Our target is a YCII-related domain-containing protein from Aspergillaceae, or possibly one domain of it: MSSAPAKREFLCILPDKPGAQAKRLEVRPNHLEGVKPLVASGAIVAGGAMLNAHPADGETPSFKGSMMLAVAENEAQVLELLSKDIYTVSGVWDLENAQIIPFKSAVREAL

We start from this 81-residue minibinder: SKEDEELKIDVEASLRALVVLLRMRGVSKELAYKIAKELAKKSKKDMKSGLSNEEVLKKLKEYKKKAKEEVEKEQGIKIPQ

Predicted structure:
């Protein structure tokens, strides 16, 4: 008889701190490496950068933050996962102003 | 050691997540950081007392649960797990 709480999806809207773009670009390779085991384990099922605008060809993107679709038992577990991310540790994400929204996926397709 | 550094990172991340959670629920910055400092001190003592990394993290989970319950009573709010 299982008593483990069900895992649920959480839509995470993660704004960058003001002035964080240089640091974001600097540590982005480390961020992507750290996310891989989370994707492999099913803890993160979608993720990407939020932009202030889609850049023109050759233009460096202007970042607003990140979106992550996390799978956990509750909000506290999601925040622990996000708190370990290099973007949090290095000062890119403004977690105090994040939105962690209970979510139910209907469609997710690779581009 | 590598395991000791990983434990320190895990404890720091766990307490950072607690601060964020408390702040999202309206707990003052002063109280949230005070709680995190107190729990960091307890975890540091546990690390020095020869407990395994697993035991240190288990005790930290218990400390966080008790701290959330105390804040819920004192502030009249609900703190998610």
């Amino acid at each position: 008889m299982s008593s483990a709480p069900a895992k649920r999806e959480f839509l995470c809207i993660l704004p960058d701190k003001p002035g964080a773009q240089a640091k974001r670009l600097e540590v982005r390779p480390n961020h992507l490496e750290g996310v891989k085991p989370l994707v492999a384990s099913g803890a993160i099922v979608a993720g990407g950068a939020m932009l202030n605008a889609h850049p023109a060809d050759g233009e460096t993107p202007s970042f607003k933050g990140s979106m992550m679709l996390a799978v956990a038992e509750n909000e506290a577990q999601v925040l622990e996962l996000l708190s370990k991310d290099i973007y949090t540790v290095s000062g890119v994400w403004d977690l105090e102003n994040a939105q962690i929204i209970p979510f139910k996926s209907a469609v997710r397709e690779a581009l | 050691s590598k395991e000791d550094e990983e434990l320190k990172i895990d404890v720091e991340a766990s307490l950072r997540a607690l601060v964020v959670l408390l702040r999202m629920r309206g707990v003052s910055k002063e109280l949230a950081y005070k709680i995190a400092k107190e729990l960091a001190k307890k975890s540091k003592k546990d690390m020095k007392s020869g407990l395994s990394n697993e035991e240190v993290l288990k005790k930290l989970k218990e400390y966080k649960k008790k701290a959330k319950e105390e804040v819920e009573k004192e502030q009249g709010i609900k703190i998610p797990q």

The site is built around a target helix bearing Glu75, Leu79, Glu80, Ser83 and Lys84, and a neighboring loop running from Leu95 to Ala98. The binder lays its first helix across it. Every structure and effect here is computed, with predicted complexes judged at their interface, and nothing is measured. At each step we make substitutions in the best design so far, the template, and compare the result with it.

## Step 1: M24R + A36G

Binder Met24, on helix 1, rests against target Leu79 and Ala98, while Ala36, on helix 2, has no stable contact. Predicted affinity is higher, and this becomes the template. Arg24 forms a salt bridge with target Glu75, hydrogen-bonds to the backbone of Leu95 and Ala98, and lies against Leu79, Glu96 and Ile100. Its long, positively tipped side chain probably explains the gain, although Gly36, still out of contact, arrives with it.

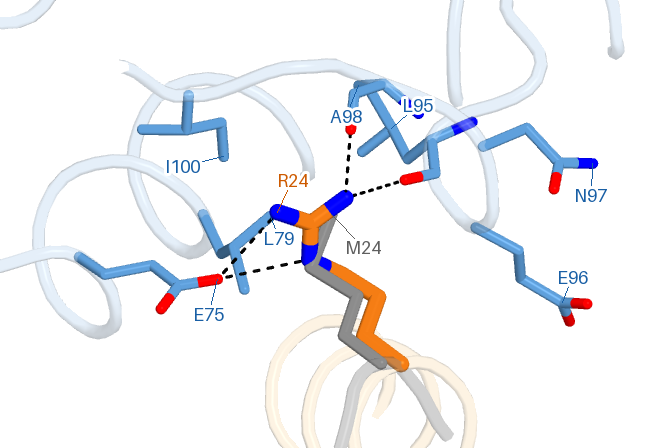
M24R beside target Glu75, Leu79, Leu95 to Ala98 and Ile100, with the old side chain gray, the new one orange and target residues blue. Here and below, any dashes link polar atoms that lie close in one sampled model; the text goes by what most predictions agree on, which may be fewer bonds.

## Step 2: A17T + R23S

On helix 1, Ala17 sits against target Leu79 and Glu80, and Arg23 pairs with target Glu96. The pair gives much lower predicted affinity. Thr17 hydrogen-bonds to target Ser83 but gives up alanine's packing, and Ser23 loses Glu96. The salt bridge from binder Lys64 to Glu80 also goes. Crowding at 17, the missing charge at 23, or both could be responsible.

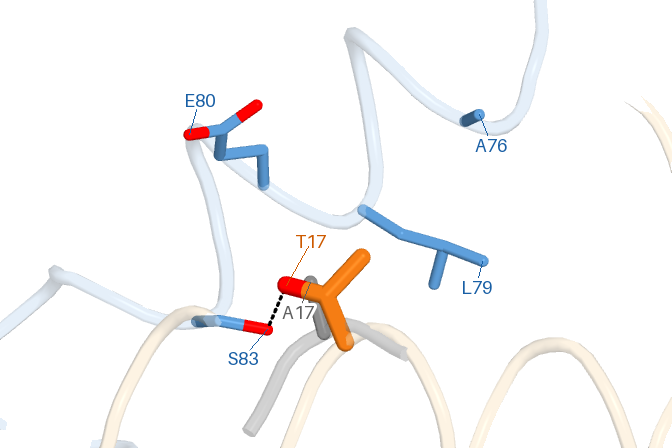
A17T with target Ala76, Leu79, Glu80 and Ser83.

## Step 3: R24E + Q81Y

Here we replace Arg24, which links target Glu75 to the loop, and the binder's terminal Gln81, which only grazes target Asn74 and Ala76. Predicted affinity is far lower, and no reliable binding arrangement emerges. A negative charge between Glu75 and Glu96 would plausibly be repelled, though Tyr81 may contribute.

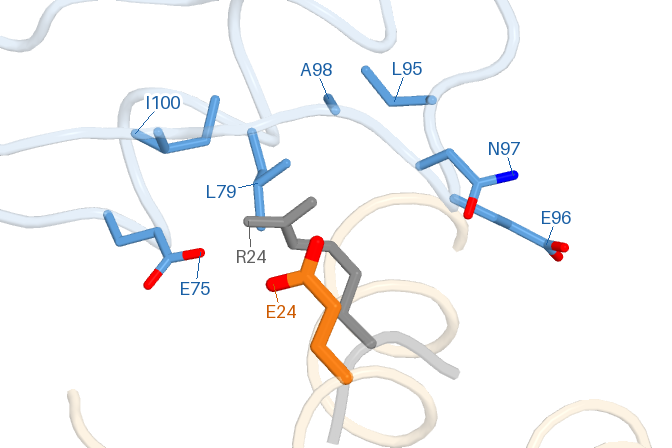
R24E with target Glu75, Leu79, Leu95 to Ala98 and Ile100.

## Step 4: R16A + K61P

Binder Arg16 leans on target Ser83 and hydrogen-bonds to its backbone; Lys61, on helix 3, has no lasting contact. Again predicted affinity is much lower, with the binder's placement uncertain. Alanine cannot supply that side-chain hydrogen bond, and proline may disrupt helix 3. We cannot separate the two.

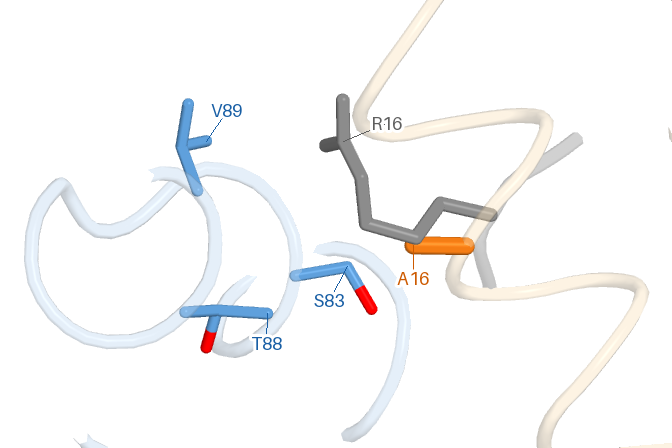
R16A with target Ser83, Thr88 and Val89.

## Step 5: A13L + R24I

Ala13, on helix 1, touches target Lys84, and Arg24 holds Glu75 and the loop. This variant has lower predicted affinity. Leu13 reaches target Val89, but binder Asp10 loses its salt bridge to Lys84 and Arg16 leaves Ser83. Ile24 keeps only Ile100. The added hydrophobic bulk seems a poor exchange for those polar contacts.

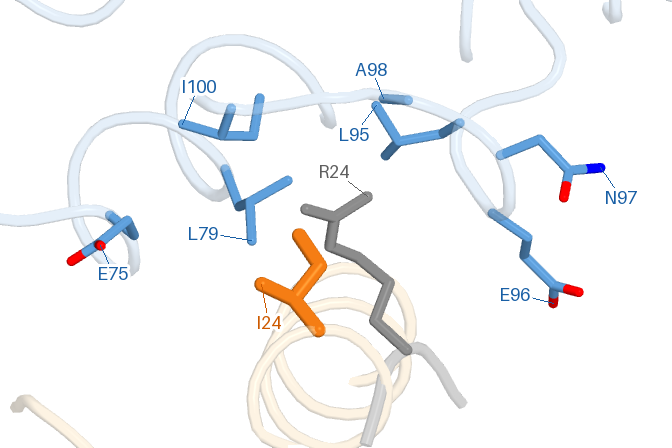
R24I with target Glu75, Leu79, Leu95 to Ala98 and Ile100.

## Step 6: R16H + A17V

These binder neighbors meet the target helix, Arg16 at Ser83 and Ala17 at Leu79 and Glu80. Predicted affinity comes out far lower, and the complex cannot be modelled with confidence. Histidine may be too short to reach the Ser83 backbone, and branched valine may be too wide for alanine's place.

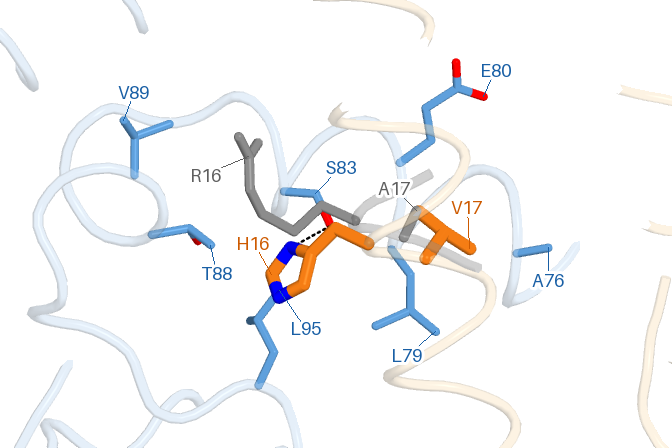
R16H + A17V with target Leu79, Glu80, Ser83, Thr88 and Val89.

## Step 7: K59R

Binder Lys59 lies on helix 3 with no persistent target contact. Predicted affinity is essentially unchanged, so we keep the template. Arg59 makes no contact either, as we might expect when one positive residue replaces another away from the site.

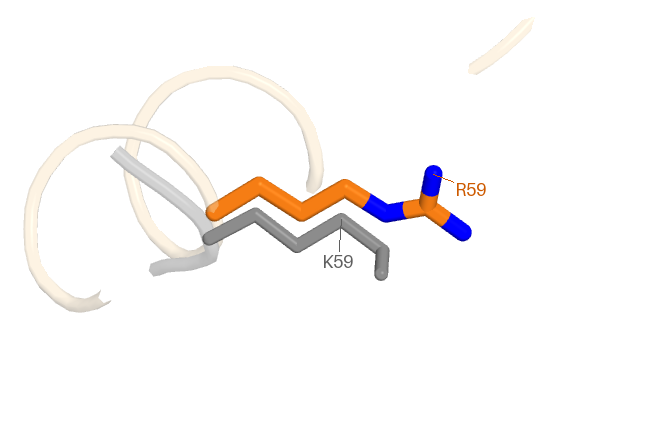
K59R, with no target residue near enough to be drawn.

## Step 8: A13E + A17M

These binder alanines sit a helical turn apart, Ala13 against target Lys84 and Ala17 against Leu79 and Glu80. With both replaced, predicted affinity is much lower and no convincing docked structure appears. Glutamate could in principle pair with Lys84, but two larger side chains probably hold the helices apart.

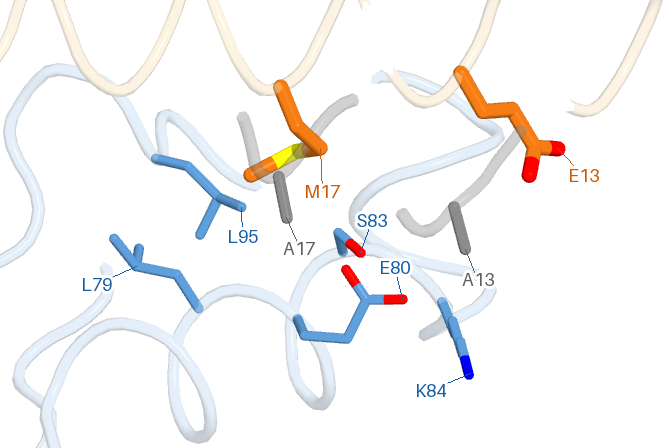
A13E + A17M with target Leu79, Glu80, Ser83, Lys84 and Leu95.

## Step 9: R24V

Now we change only binder Arg24, with its bonds to target Glu75 and the loop backbone. That is enough to make predicted affinity far lower. Val24 merely brushes Glu96, and new contacts elsewhere, including a hydrogen bond from binder Tyr33 to Glu96, do not compensate. This isolates the value of arginine here, most likely its combination of reach, charge and hydrogen bonding.

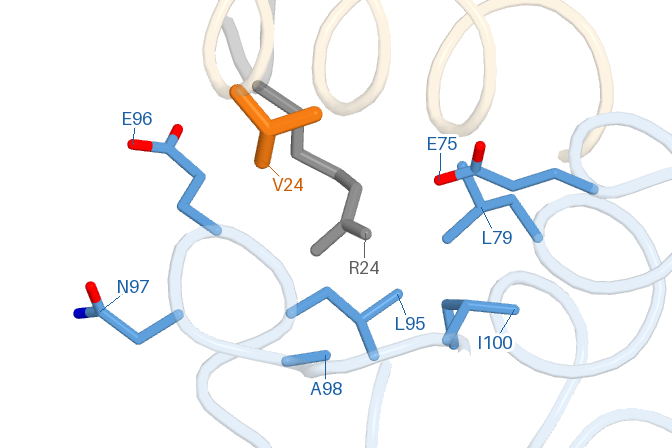
R24V with target Glu75, Leu79, Leu95 to Ala98 and Ile100.

## Step 10: A13R

Binder Ala13, next to target Lys84, is also changed alone. The result is lower predicted affinity. Arg13 still touches Lys84, but Asp10 loses its salt bridge and Arg16 its hold on Ser83, just as in the Leu13 variant. Since such different side chains share these losses, size is the likely problem, perhaps compounded here by like charges.

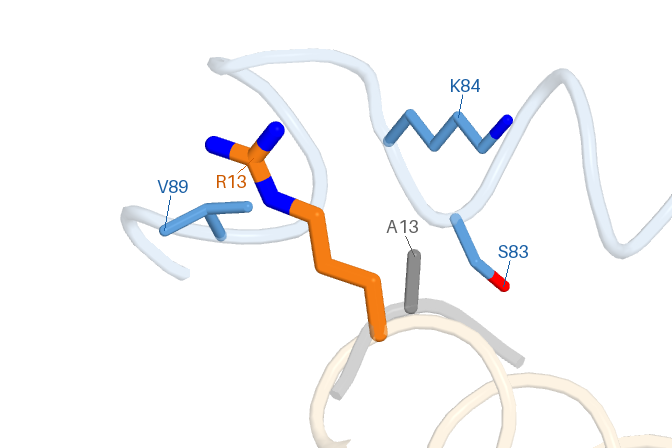
A13R with target Ser83, Lys84 and Val89.

## Step 11: D10I + R23D

Both old residues make salt bridges from helix 1, Asp10 to target Lys84 and Arg23 to target Glu96. Predicted affinity is lower. Neither replacement keeps a stable contact, and binder Arg24 slips from Leu79 and the Leu95 backbone. Losing charge pairs at both ends of the interface probably accounts for this, and Asp23 may also repel Glu96.

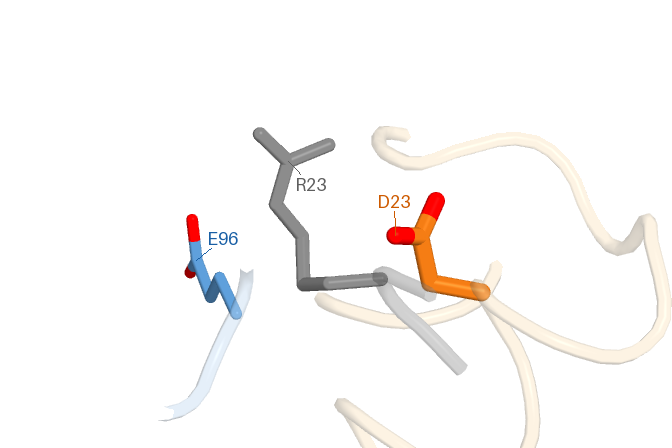
R23D with target Glu96.

## Step 12: D10E

We return to binder Asp10 and its salt bridge with target Lys84. This time predicted affinity stays about level, and the template stands. Glu10 makes the same bridge, suggesting that either length of acidic side chain will serve.

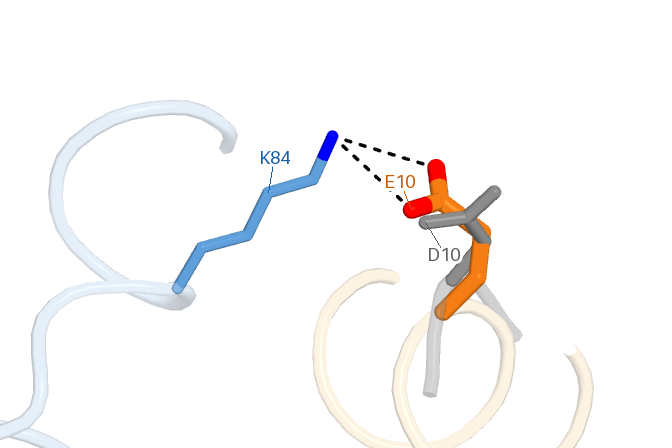
D10E with target Lys84.

## Step 13: E70K + Q75F

Binder Glu70 and Gln75 are both on helix 3, and neither has a steady partner on the target. Predicted affinity is higher, and we carry both substitutions forward. The new residues make no stable target contact either. Elsewhere, binder Val20 now meets target Glu96, Leu21 meets Glu75, and Pro80 meets Asn74. The effect may be indirect, but the contacts do not reveal how it arises or which substitution causes it.

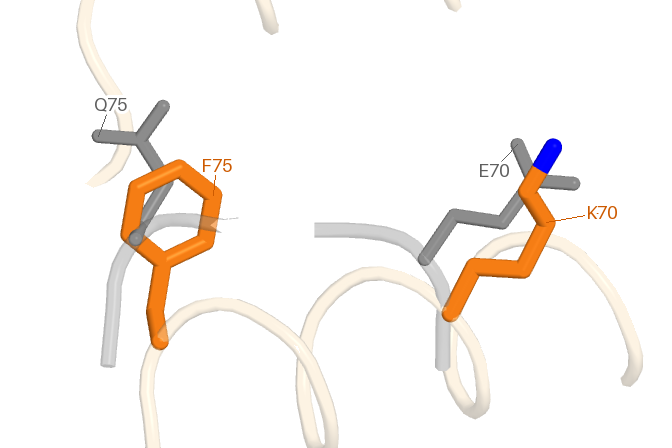
E70K + Q75F, with no target residue close enough to show.

## Step 14: L21N + R23M

Leu21, on helix 1, covers target Glu75, Ala76 and Leu79, while Arg23 pairs with Glu96. We get far lower predicted affinity. Asn21 retains only Leu79, and Met23 touches Glu96 without a salt bridge. Binder Val20 also loses Leu79 and Glu96, and Arg24 loses Ile100. Weakening the hydrophobic center while removing an adjacent charge pair seems to loosen the whole patch.

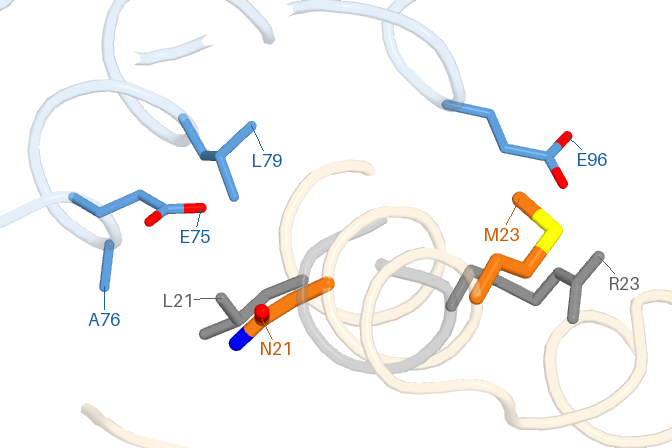
L21N + R23M with target Glu75, Ala76, Leu79 and Glu96.

## Step 15: Y33D + P80V

Tyr33, on helix 2, just skims target Glu96, and Pro80, in the binder's tail, rests on target Asn74 and Ala76. Predicted affinity is lower here. Neither new residue holds a contact, and binder Leu21 loses Glu75 and Ala76. Proline's rigid ring may help seat this edge, though an extra negative charge near Glu96 could matter too.

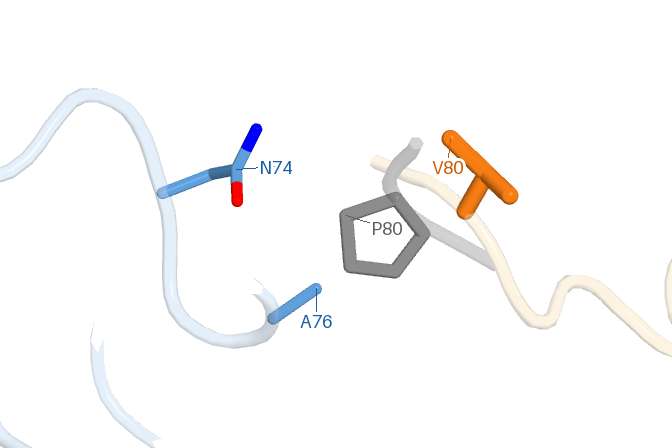
P80V with target Asn74 and Ala76.

## Step 16: A17H + P80L

Binder Ala17 fits against target Leu79 and Glu80, and Pro80 against Asn74 and Ala76. Replacing them leaves predicted affinity much lower, without a trustworthy bound structure. Every larger residue at 17 has come with a large loss, which suggests a tight space, but each has been accompanied by another substitution.

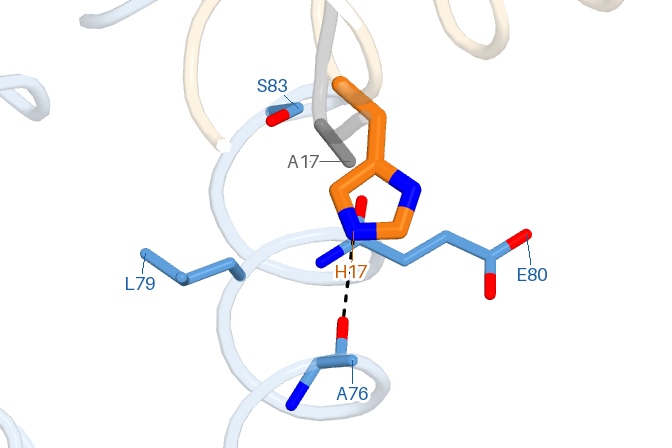
A17H with target Ala76, Leu79, Glu80 and Ser83.

## Step 17: I9F

Binder Ile9, early in helix 1, has no consistent contact with the target. Predicted affinity is higher, and Phe9 enters the template. Its ring lies against target Lys84 and Val89. Phenylalanine apparently reaches nonpolar surface that isoleucine misses, including the hydrocarbon portion of the lysine, and so extends the interface.

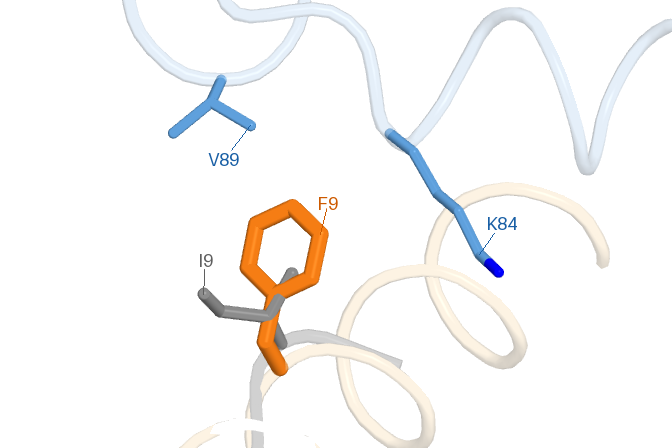
I9F with target Lys84 and Val89.

## Step 18: D10W + R23N

Binder Asp10 and Arg23 form their salt bridges with target Lys84 and Glu96, respectively. The substitutions give lower predicted affinity. Trp10 lies against Lys84 but cannot pair with its charge, Asn23 has no stable contact, and binder Arg24 loses Leu79, Leu95 and Glu96. As in step 11, the missing salt bridges are the likely cause.

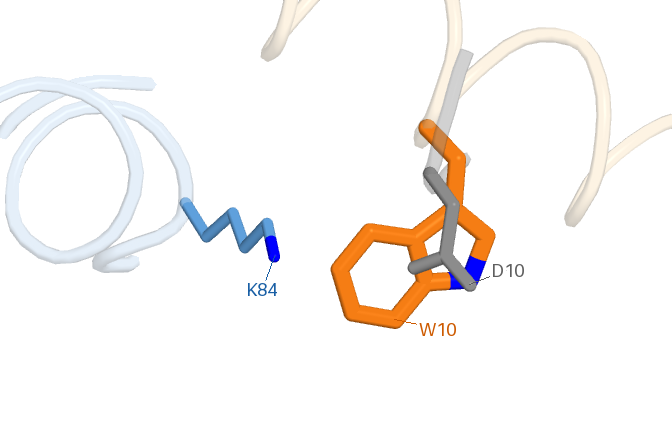
D10W with target Lys84.

## The final design

The best design overall is the template from step 17, carrying I9F + M24R + A36G + E70K + Q75F. Its predicted affinity is far higher than at the start, and its interface is modelled with confidence.

Here is its sequence: SKEDEELKFDVEASLRALVVLLRRRGVSKELAYKIGKELAKKSKKDMKSGLSNEEVLKKLKEYKKKAKEKVEKEFGIKIPQ

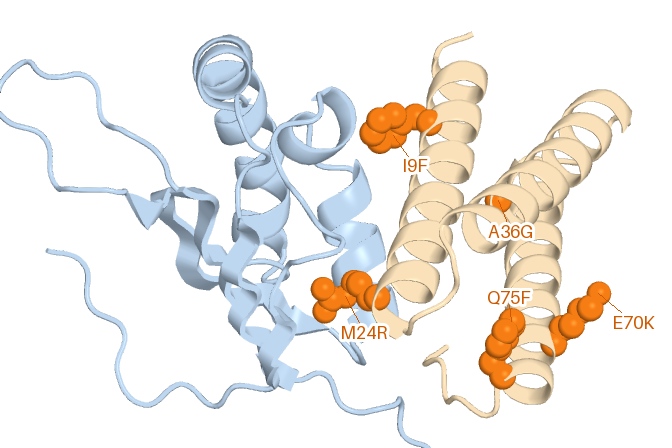
The whole final complex, with the target pale blue, the binder pale orange and the side chains that differ from the start as orange spheres.

## What this target wants

The predictions favor a binder helix with a nonpolar center flanked by complementary charges. The clearest preference is arginine at binder position 24, joining target Glu75 to the backbone of Leu95 and Ala98. Val20 and Leu21 cover target Leu79, and phenylalanine at 9 adds packing against Lys84 and Val89. Position 13 favors small alanine, and 17 probably does too.

Around that center, the models favor either acidic residue at binder position 10 for target Lys84, arginine at 16 for the Ser83 backbone, arginine at 23 for Glu96, and Pro80 against Asn74 and Ala76, although the evidence for needing these comes from paired substitutions. Binder Arg25 and Lys64 also form salt bridges, with Glu75 and Glu80, but were never varied.

The predictions argue against bulk at 13 and 17, short or acidic side chains at 23 and 24, a polar residue at 21, and trading salt bridges for hydrophobic contact.